A nanobody against a DsrE family protein

The starting design was a nanobody that sat against helices and loops of a DsrE family protein from Eubacteriales, using all three CDRs and part of its framework. Every structure and outcome here was computed, and none was confirmed by experiment.

The target sequence was: MRVIFHIDELNKWPLLLANVTNFLSAEAEATVEVVAYAEAVTYYVGDKELPEKLIGKVDFVACGNALKAWEIETGLLPGYVRVVPSGVVEIIHKQAEGYYYIRP

The nanobody began as: EVQLVESGGGLVQPGGSLTLSCAASGSTFKFYIMAWYRQAPGKKRELVAGITSQGRTNYMDSVKGRFTISRDNAKNSVYLQMNSLRAEDTAVYYCTAIRYSPELRGKLSYWGQGTLVTVSS

Predicted starting complex, target first:
């Protein structure tokens, strides 16, 4: 099972992370991607760390256009964050590949 | 409100090693992303390595495997260990402290004065 989670609101990160954790508890072999854009990309450069157990299992992705809008240099992101040019395009492409879409 | 002082630059031969240090003073160091930038004569300033407030690192491709960034939040210090130095690493190296604030809709950045690293025979 392949799932892409979409987050564009900074304050939704706790809910998203809980949803991802619970989903992986139920579907341990699932492929999970999280795509952040808009204000939500700033979480990657904030003072809170993503759960260590998720960093190795979840593909954490940042929208490059959102990073540019916030003047975030990609080299300042944690090394585990993957950058794509457009979060919208990534989401559409992954759904075309058979990913289920969730927006918490 | 954050002051940064770099040290450890100097002349070194190709293949040599050097450790840069950066001491921070002022407000709370632990919340900042720390980074090293460098600027060679006639070139744009470039990001060399970054380390998040939680210790996650990132490096430019040309220094991966040779340079290691680290931080000591108790000493308000950041370090750049540079090994296998090459002539192309010659530059002024700047320590920076960076914080993104969605609440203030802005970026705060503070820069040191720079320390010169020269790699030459």
């Amino acid at each position: 099972m392949r799932v892409i989670f979409h987050i564009d609101e900074l304050n939704k990160w706790p809910l998203l992370l809980a949803n991802v954790t619970n989903f992986l508890s139920a579907e341990a072999e699932a492929t999970v991607e999280v795509v952040a854009y808009a204000e939500a990309v700033t979480y990657y450069v904030g003072d809170k760390e993503l759960p260590e157990k998720l960093i190795g299992k979840v593909d954490f992705v940042a929208c490059g256009n959102a990073l540019k809008a916030w003047e975030i240099e990609t080299g300042l992101l944690p090394g585990y964050v993957r950058v794509v040019p457009s979060g919208v395009v990534e989401i559409i492409h992954k759904q075309a590949e058979g990913y289920y879409y969730i927006r918490p | 409100e954050v002051q940064l002082v770099e040290s450890g630059g100097g002349l070194v031969q190709p293949g040599g090693s050097l450790t840069l240090s950066c001491a921070a003073s002022g407000s709370t160091f632990k919340f900042y992303i720390m980074a090293w930038y460098r600027q060679a004569p006639g070139k744009k300033r470039e990001l060399v390595a970054g380390i998040t407030s939680q210790g996650r690192t990132n490096y430019m491709d040309s220094v991966k495997g040779r340079f290691t960034i680290s931080r000591d939040n108790a000493k308000n210090s950041v370090y750049l260990q540079m090994n296998s130095l090459r002539a192309e690493d010659t530059a002024v190296y700047y320590c920076t402290a960076i914080r993104y604030s969605p609440e203030l809709r802005g970026k705060l950045s503070y820069w040191g004065q720079g320390t010169l690293v020269t790699v030459s025979s």

Numbering runs sequentially along each chain, with no antibody scheme. The binder's I33, I98 and Y100 gathered around a hydrophobic patch formed by target V45, I72 and L76. CDR2 lay beside target P78, CDR3 reached target W70, and framework residues Y37 and L47 met target E73. A script chose the substitutions, always applying them to the best design so far.

The first round tried I33F+A35T in CDR1, where I33 rested on target V45 and L76, and A35 grazed that leucine. Predicted affinity was far lower. F33 kept only the valine, and the binder's T52 and I98 lost their packing, suggesting that the added bulk crowded the interface.

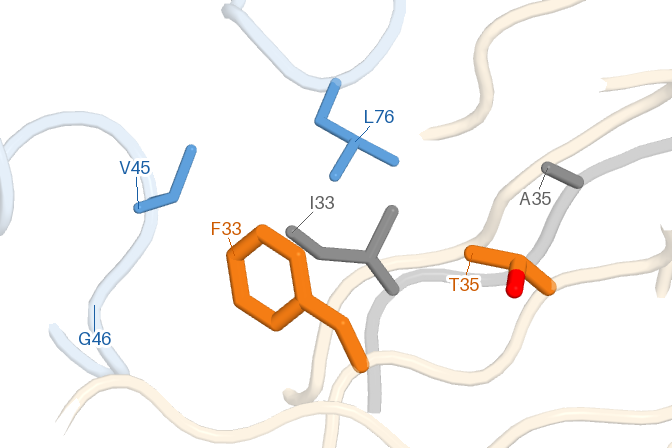
I33F+A35T is shown with target V45, G46 and L76, old side chains in gray, new ones in orange and target residues in blue. These views use one predicted model apiece and draw its polar contacts as dashes; a bond that most other predictions lack is treated as absent in the text.

Round two, I33Y+P102N, replaced the same isoleucine and a CDR3 proline that touched target L10, T42 and W70. The pair was predicted to be very harmful. No reliable binding geometry emerged, perhaps because two nonpolar contact sites were disturbed at once.

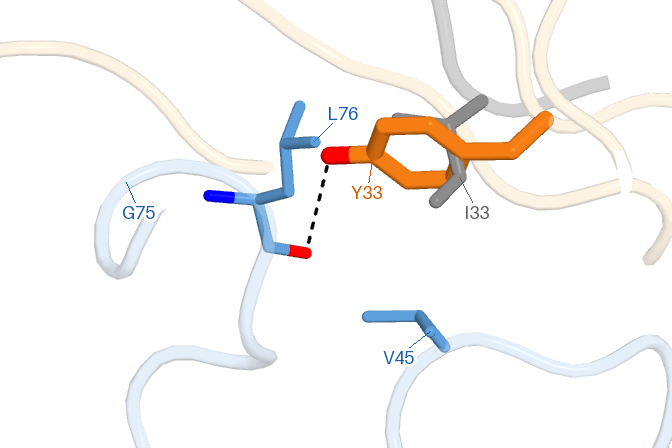
I33Y is shown with target V45, G75 and L76.

Round three made S53T+S101Y. In CDR2, S53 brushed target G46 and D47, while S101 in CDR3 brushed target W70. Predicted affinity was higher, and both substitutions were carried forward. T53 kept the same faint contacts and Y101 had no stable partner, so their own contacts did not explain the gain. It may have been indirect, since binder N58 added a hydrogen bond to the backbone of target T74 and packing against target G79.

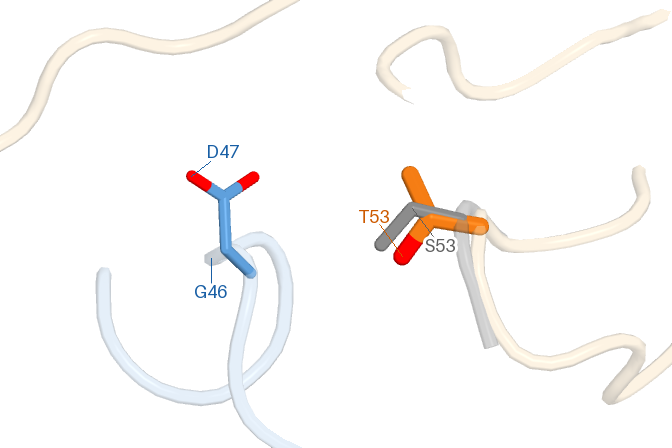
S53T appears beside target G46 and D47.

Next came R56F+Y100D. In CDR2, R56 formed salt bridges with target E49 and E52 and lay against target I55, P78 and Y80. In CDR3, Y100 covered the hydrophobic patch and hydrogen bonded to the backbone of target E71. The change was expected to reduce affinity sharply. The nanobody could not be placed with confidence, and putting a carboxylate against nonpolar surface was one plausible cause.

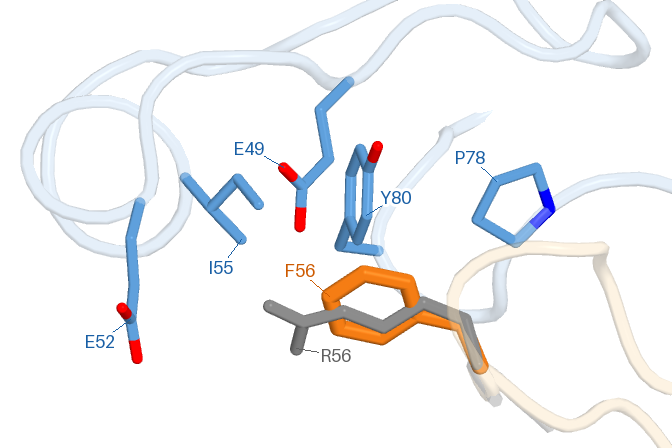
R56F appears with target E49, E52, I55, P78 and Y80.

Round five, T52L+Y100L, changed that tyrosine along with a CDR2 threonine that leaned on target P78. Predicted affinity was much lower. Both leucines touched target V45, but the nanobody shifted, and its R56 lost the salt bridge to target E52. Hydrophobic character alone was apparently not enough to preserve the fit.

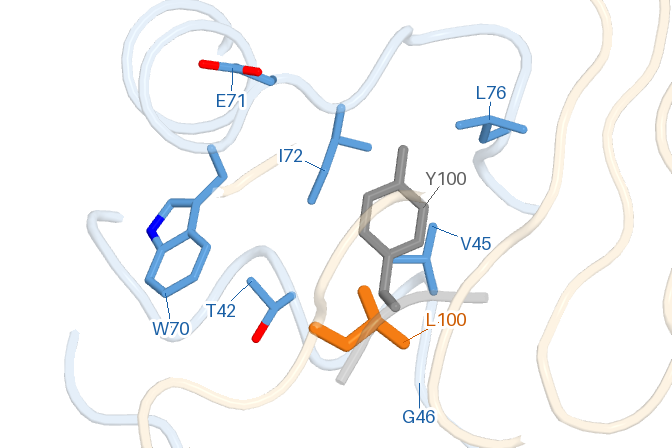
Y100L is shown with target residues including V45, E71, I72 and L76.

In round six the substitutions were F31N+N58I. F31 in CDR1 only skimmed target D47, whereas N58 in CDR2 hydrogen bonded to the backbone of target T74 and L77 and nestled against target G75 and G79. This was predicted to be strongly harmful, and left no dependable binding arrangement. An isoleucine side chain cannot make those hydrogen bonds, which may have contributed.

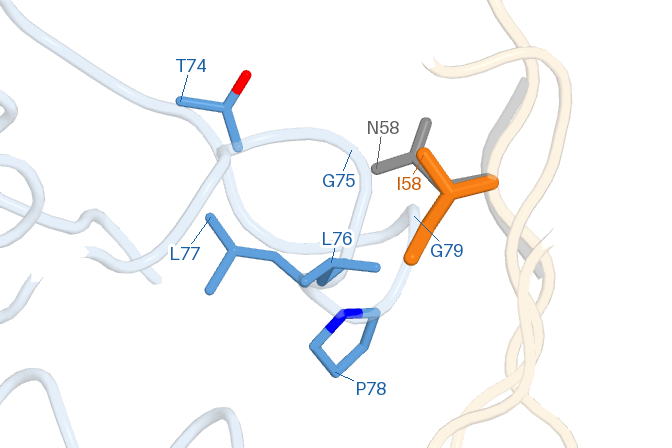
N58I is laid onto the earlier design's pose beside target T74 through G79.

Round seven, N58E+Y100I, replaced both the asparagine that gripped the target's backbone and the tyrosine over its hydrophobic patch. A large reduction in affinity was expected. The nanobody's placement became uncertain. Glutamate is longer than asparagine and lacks its amide donor, while isoleucine lacks tyrosine's ring and hydroxyl, so either could have been responsible.

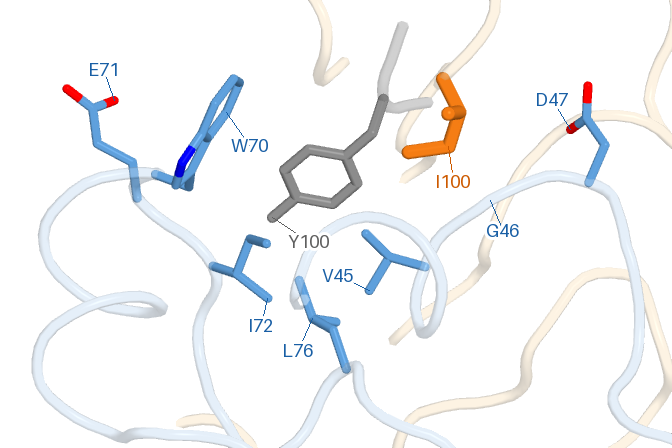
Y100I is laid onto the earlier design's pose near target V45, E71, I72 and L76.

Round eight introduced two serines, I33S+G50S. I33 contacted target V45 and L76, and G50 in CDR2 scarcely reached target G75. Predicted affinity was lower. S50 gained a hydrogen bond to that glycine's backbone and touched target L76, but S33 had no lasting contact. The additions probably failed to repay the lost isoleucine packing.

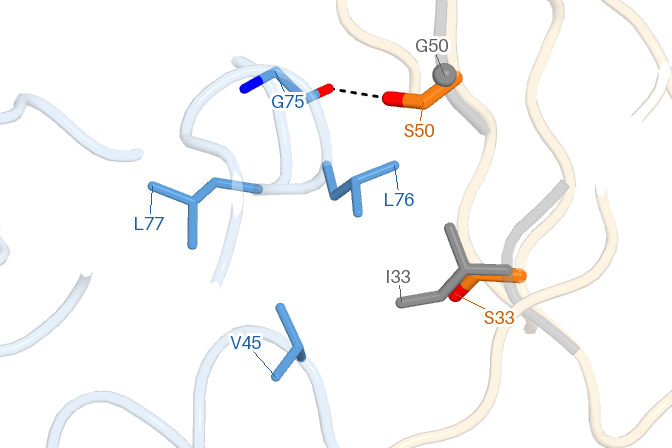
I33S+G50S appears with target V45, G75, L76 and L77.

Round nine tested Y100R+R105H in CDR3, where Y100 lay on the hydrophobic patch and R105 against target W70. The pair was expected to reduce affinity greatly. R100 moved to target G46 and the backbone of target T42, H105 made no consistent contact, and the nanobody shifted, shedding several CDR2 contacts. A charged side chain may have been a poor match for the patch.

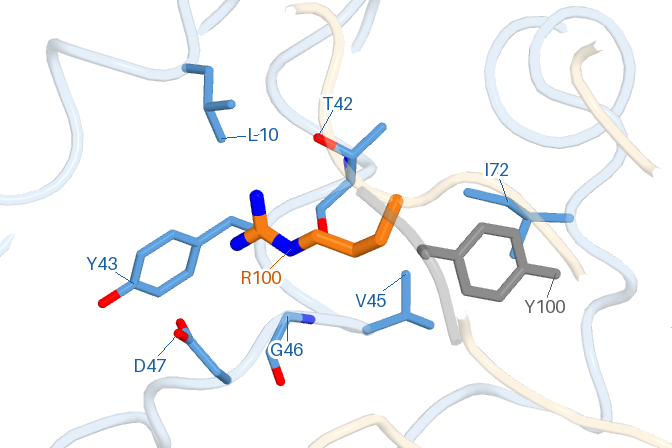
Y100R is shown with target residues including T42, V45, G46 and I72.

In round ten, T57V+N58Y altered neighbors in CDR2. T57 shared a backbone-to-backbone hydrogen bond with target G79, beside the bonds from N58 to target T74 and L77. Predicted affinity was far lower, with no trustworthy arrangement of the complex. Valine could in principle keep a backbone bond, so suspicion fell on the bulky tyrosine, though it was not tested alone.

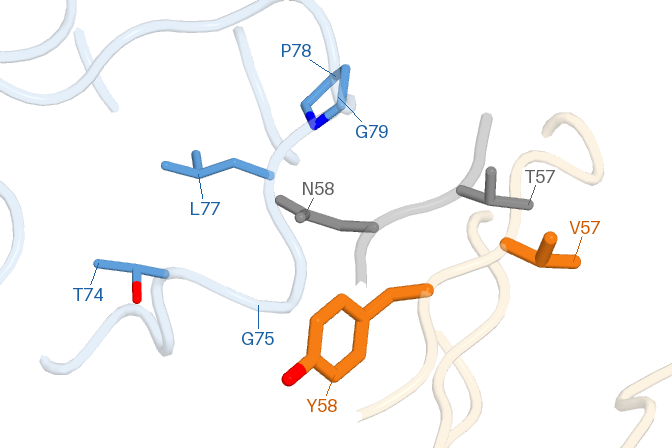
T57V+N58Y appears with target T74, G75, L77, P78 and G79.

Round eleven, E103V+R105L, removed two charges from CDR3, where E103 lightly touched target L10 and R105 rested on target W70. This was predicted to be harmful. L105 still met the tryptophan, while V103 had no regular partner. Such small contact changes left the result unexplained.

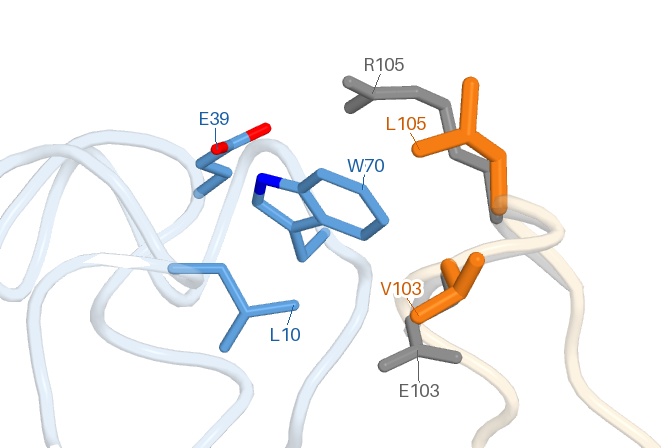
E103V+R105L is shown with target L10, E39 and W70.

Round twelve enlarged two residues through A35F+T52L. The alanine just reached target L76, and the threonine sat against target P78. Predicted affinity was much lower. No convincing binding mode remained, possibly because these positions had little spare room.

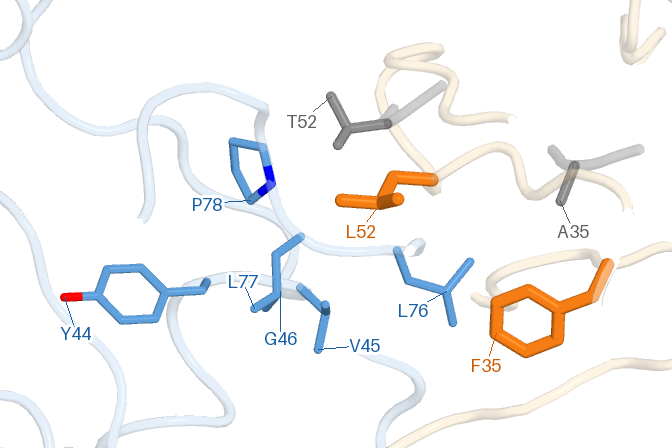
A35F+T52L appears with target residues including V45, L76 and P78.

Round thirteen brought F31H+R56Y. F31 made only glancing contact with target D47, while R56 held the salt bridges to target E49 and E52. The pair was expected to enhance affinity, and this became the best design so far. H31 hydrogen bonded to target D47, Y56 retained packing on target I55, P78 and Y80, and binder Q54 gained a hydrogen bond to the backbone of target K48. A polar ring plausibly suited the aspartate, and an aromatic ring the surface around the proline. Neither could be credited alone, but in this combination the salt bridges were dispensable.

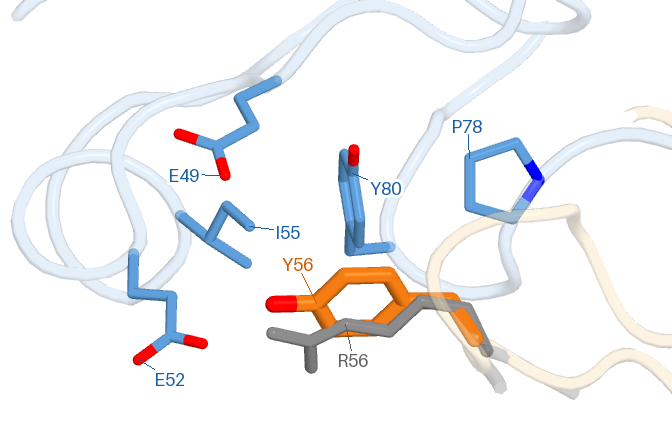
R56Y is shown with target E49, E52, I55, P78 and Y80.

Round fourteen tried T53H+Y56M in CDR2. By then T53 hydrogen bonded to the backbone of target G46, and Y56 lay across target I55, P78 and Y80. The substitutions were predicted to be very harmful. H53 kept the bond and also touched target D47, but M56 missed target I55, and binder Y100 lost its bond to target E71. The disturbance seemed to spread across the interface.

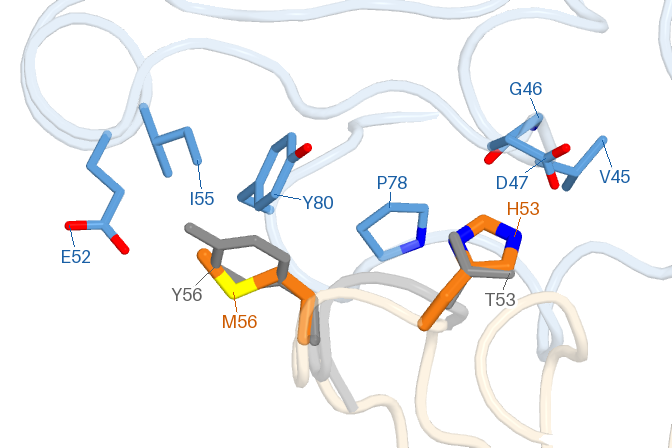
T53H+Y56M appears with target residues including G46, D47, I55, P78 and Y80.

Round fifteen, Q54R+Y56R, replaced the same tyrosine and the CDR2 glutamine that bonded to target K48 and touched target E49. Predicted affinity was lower. R56 recovered both salt bridges without reaching target I55, and R54 kept only the contact with target E49. Charge pairing apparently did not offset the lost hydrogen bond and packing.

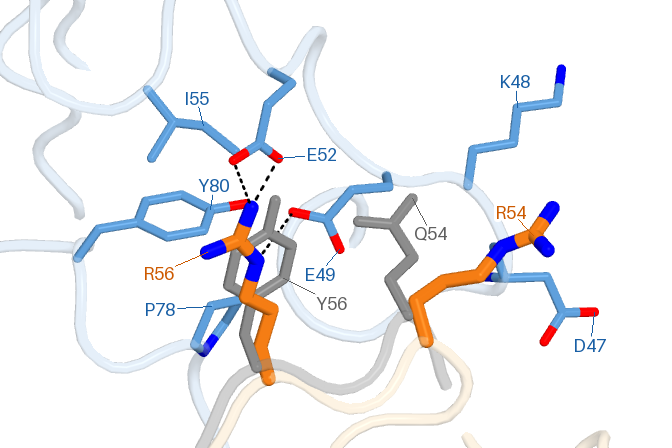
Q54R+Y56R is shown with target residues including K48, E49, E52 and I55.

Round sixteen made P102Y+E103M in CDR3, where the proline met target L10, T42 and W70 and the glutamate grazed that leucine. The change was predicted to be harmless but no real improvement, and it was not kept. Y102 held target L10 and W70 and traded target T42 for a hydrogen bond to target E39. M103 found no steady partner, and binder Q54 lost its bond to target K48, so gains and losses may have cancelled.

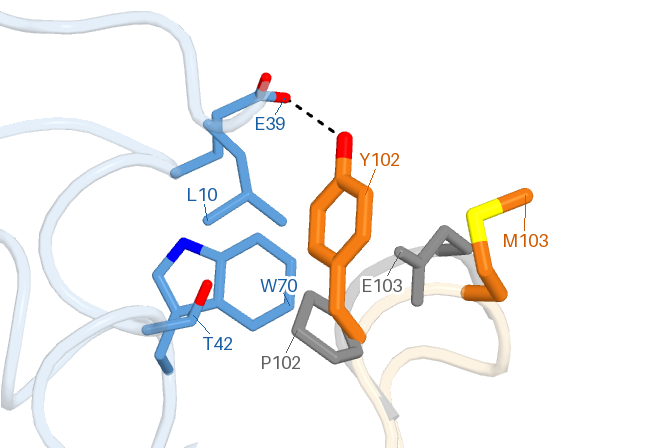
P102Y+E103M appears with target L10, E39, T42 and W70.

The best design overall came from round thirteen and carried F31H+S53T+R56Y+S101Y. Its predicted affinity was far higher than that of the starting design, with moderate confidence in the modelled interface.

Its sequence was: EVQLVESGGGLVQPGGSLTLSCAASGSTFKHYIMAWYRQAPGKKRELVAGITTQGYTNYMDSVKGRFTISRDNAKNSVYLQMNSLRAEDTAVYYCTAIRYYPELRGKLSYWGQGTLVTVSS

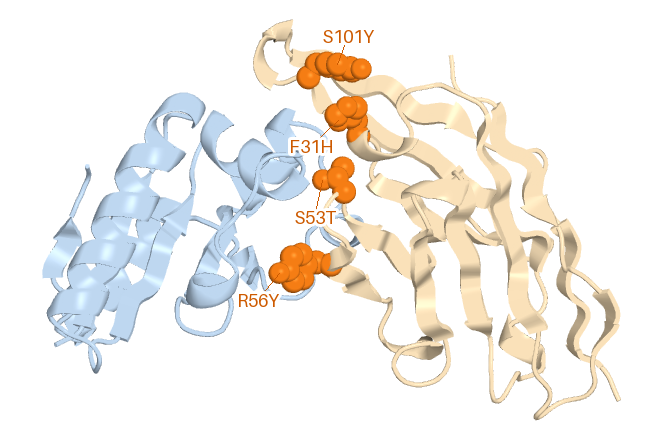
The whole final complex is shown with the target in pale blue, the binder in pale orange and the side chains that differ from the start as orange spheres.

So what did this target want? Because substitutions came in pairs, each preference is an inference. At the center, the predictions favored keeping the binder's I33 and Y100 on the patch around target V45, the first as a medium-sized aliphatic side chain and the second as a ring that can also hydrogen bond. They favored a short amide, N58, against the backbone of target T74 and L77, and small residues at binder positions 35 and 52.

Around that center, they favored histidine at binder position 31, threonine at 53 and glutamine at 54, hydrogen bonding to the target's G46 to K48 loop, and tyrosine at 56 against target I55, P78 and Y80. Binder position 102 accepted proline or tyrosine. The predictions argued against aromatic rings or serine at 33, against charged or aliphatic residues at 100, against replacing N58, and against giving up packing and backbone hydrogen bonds for the sake of salt bridges.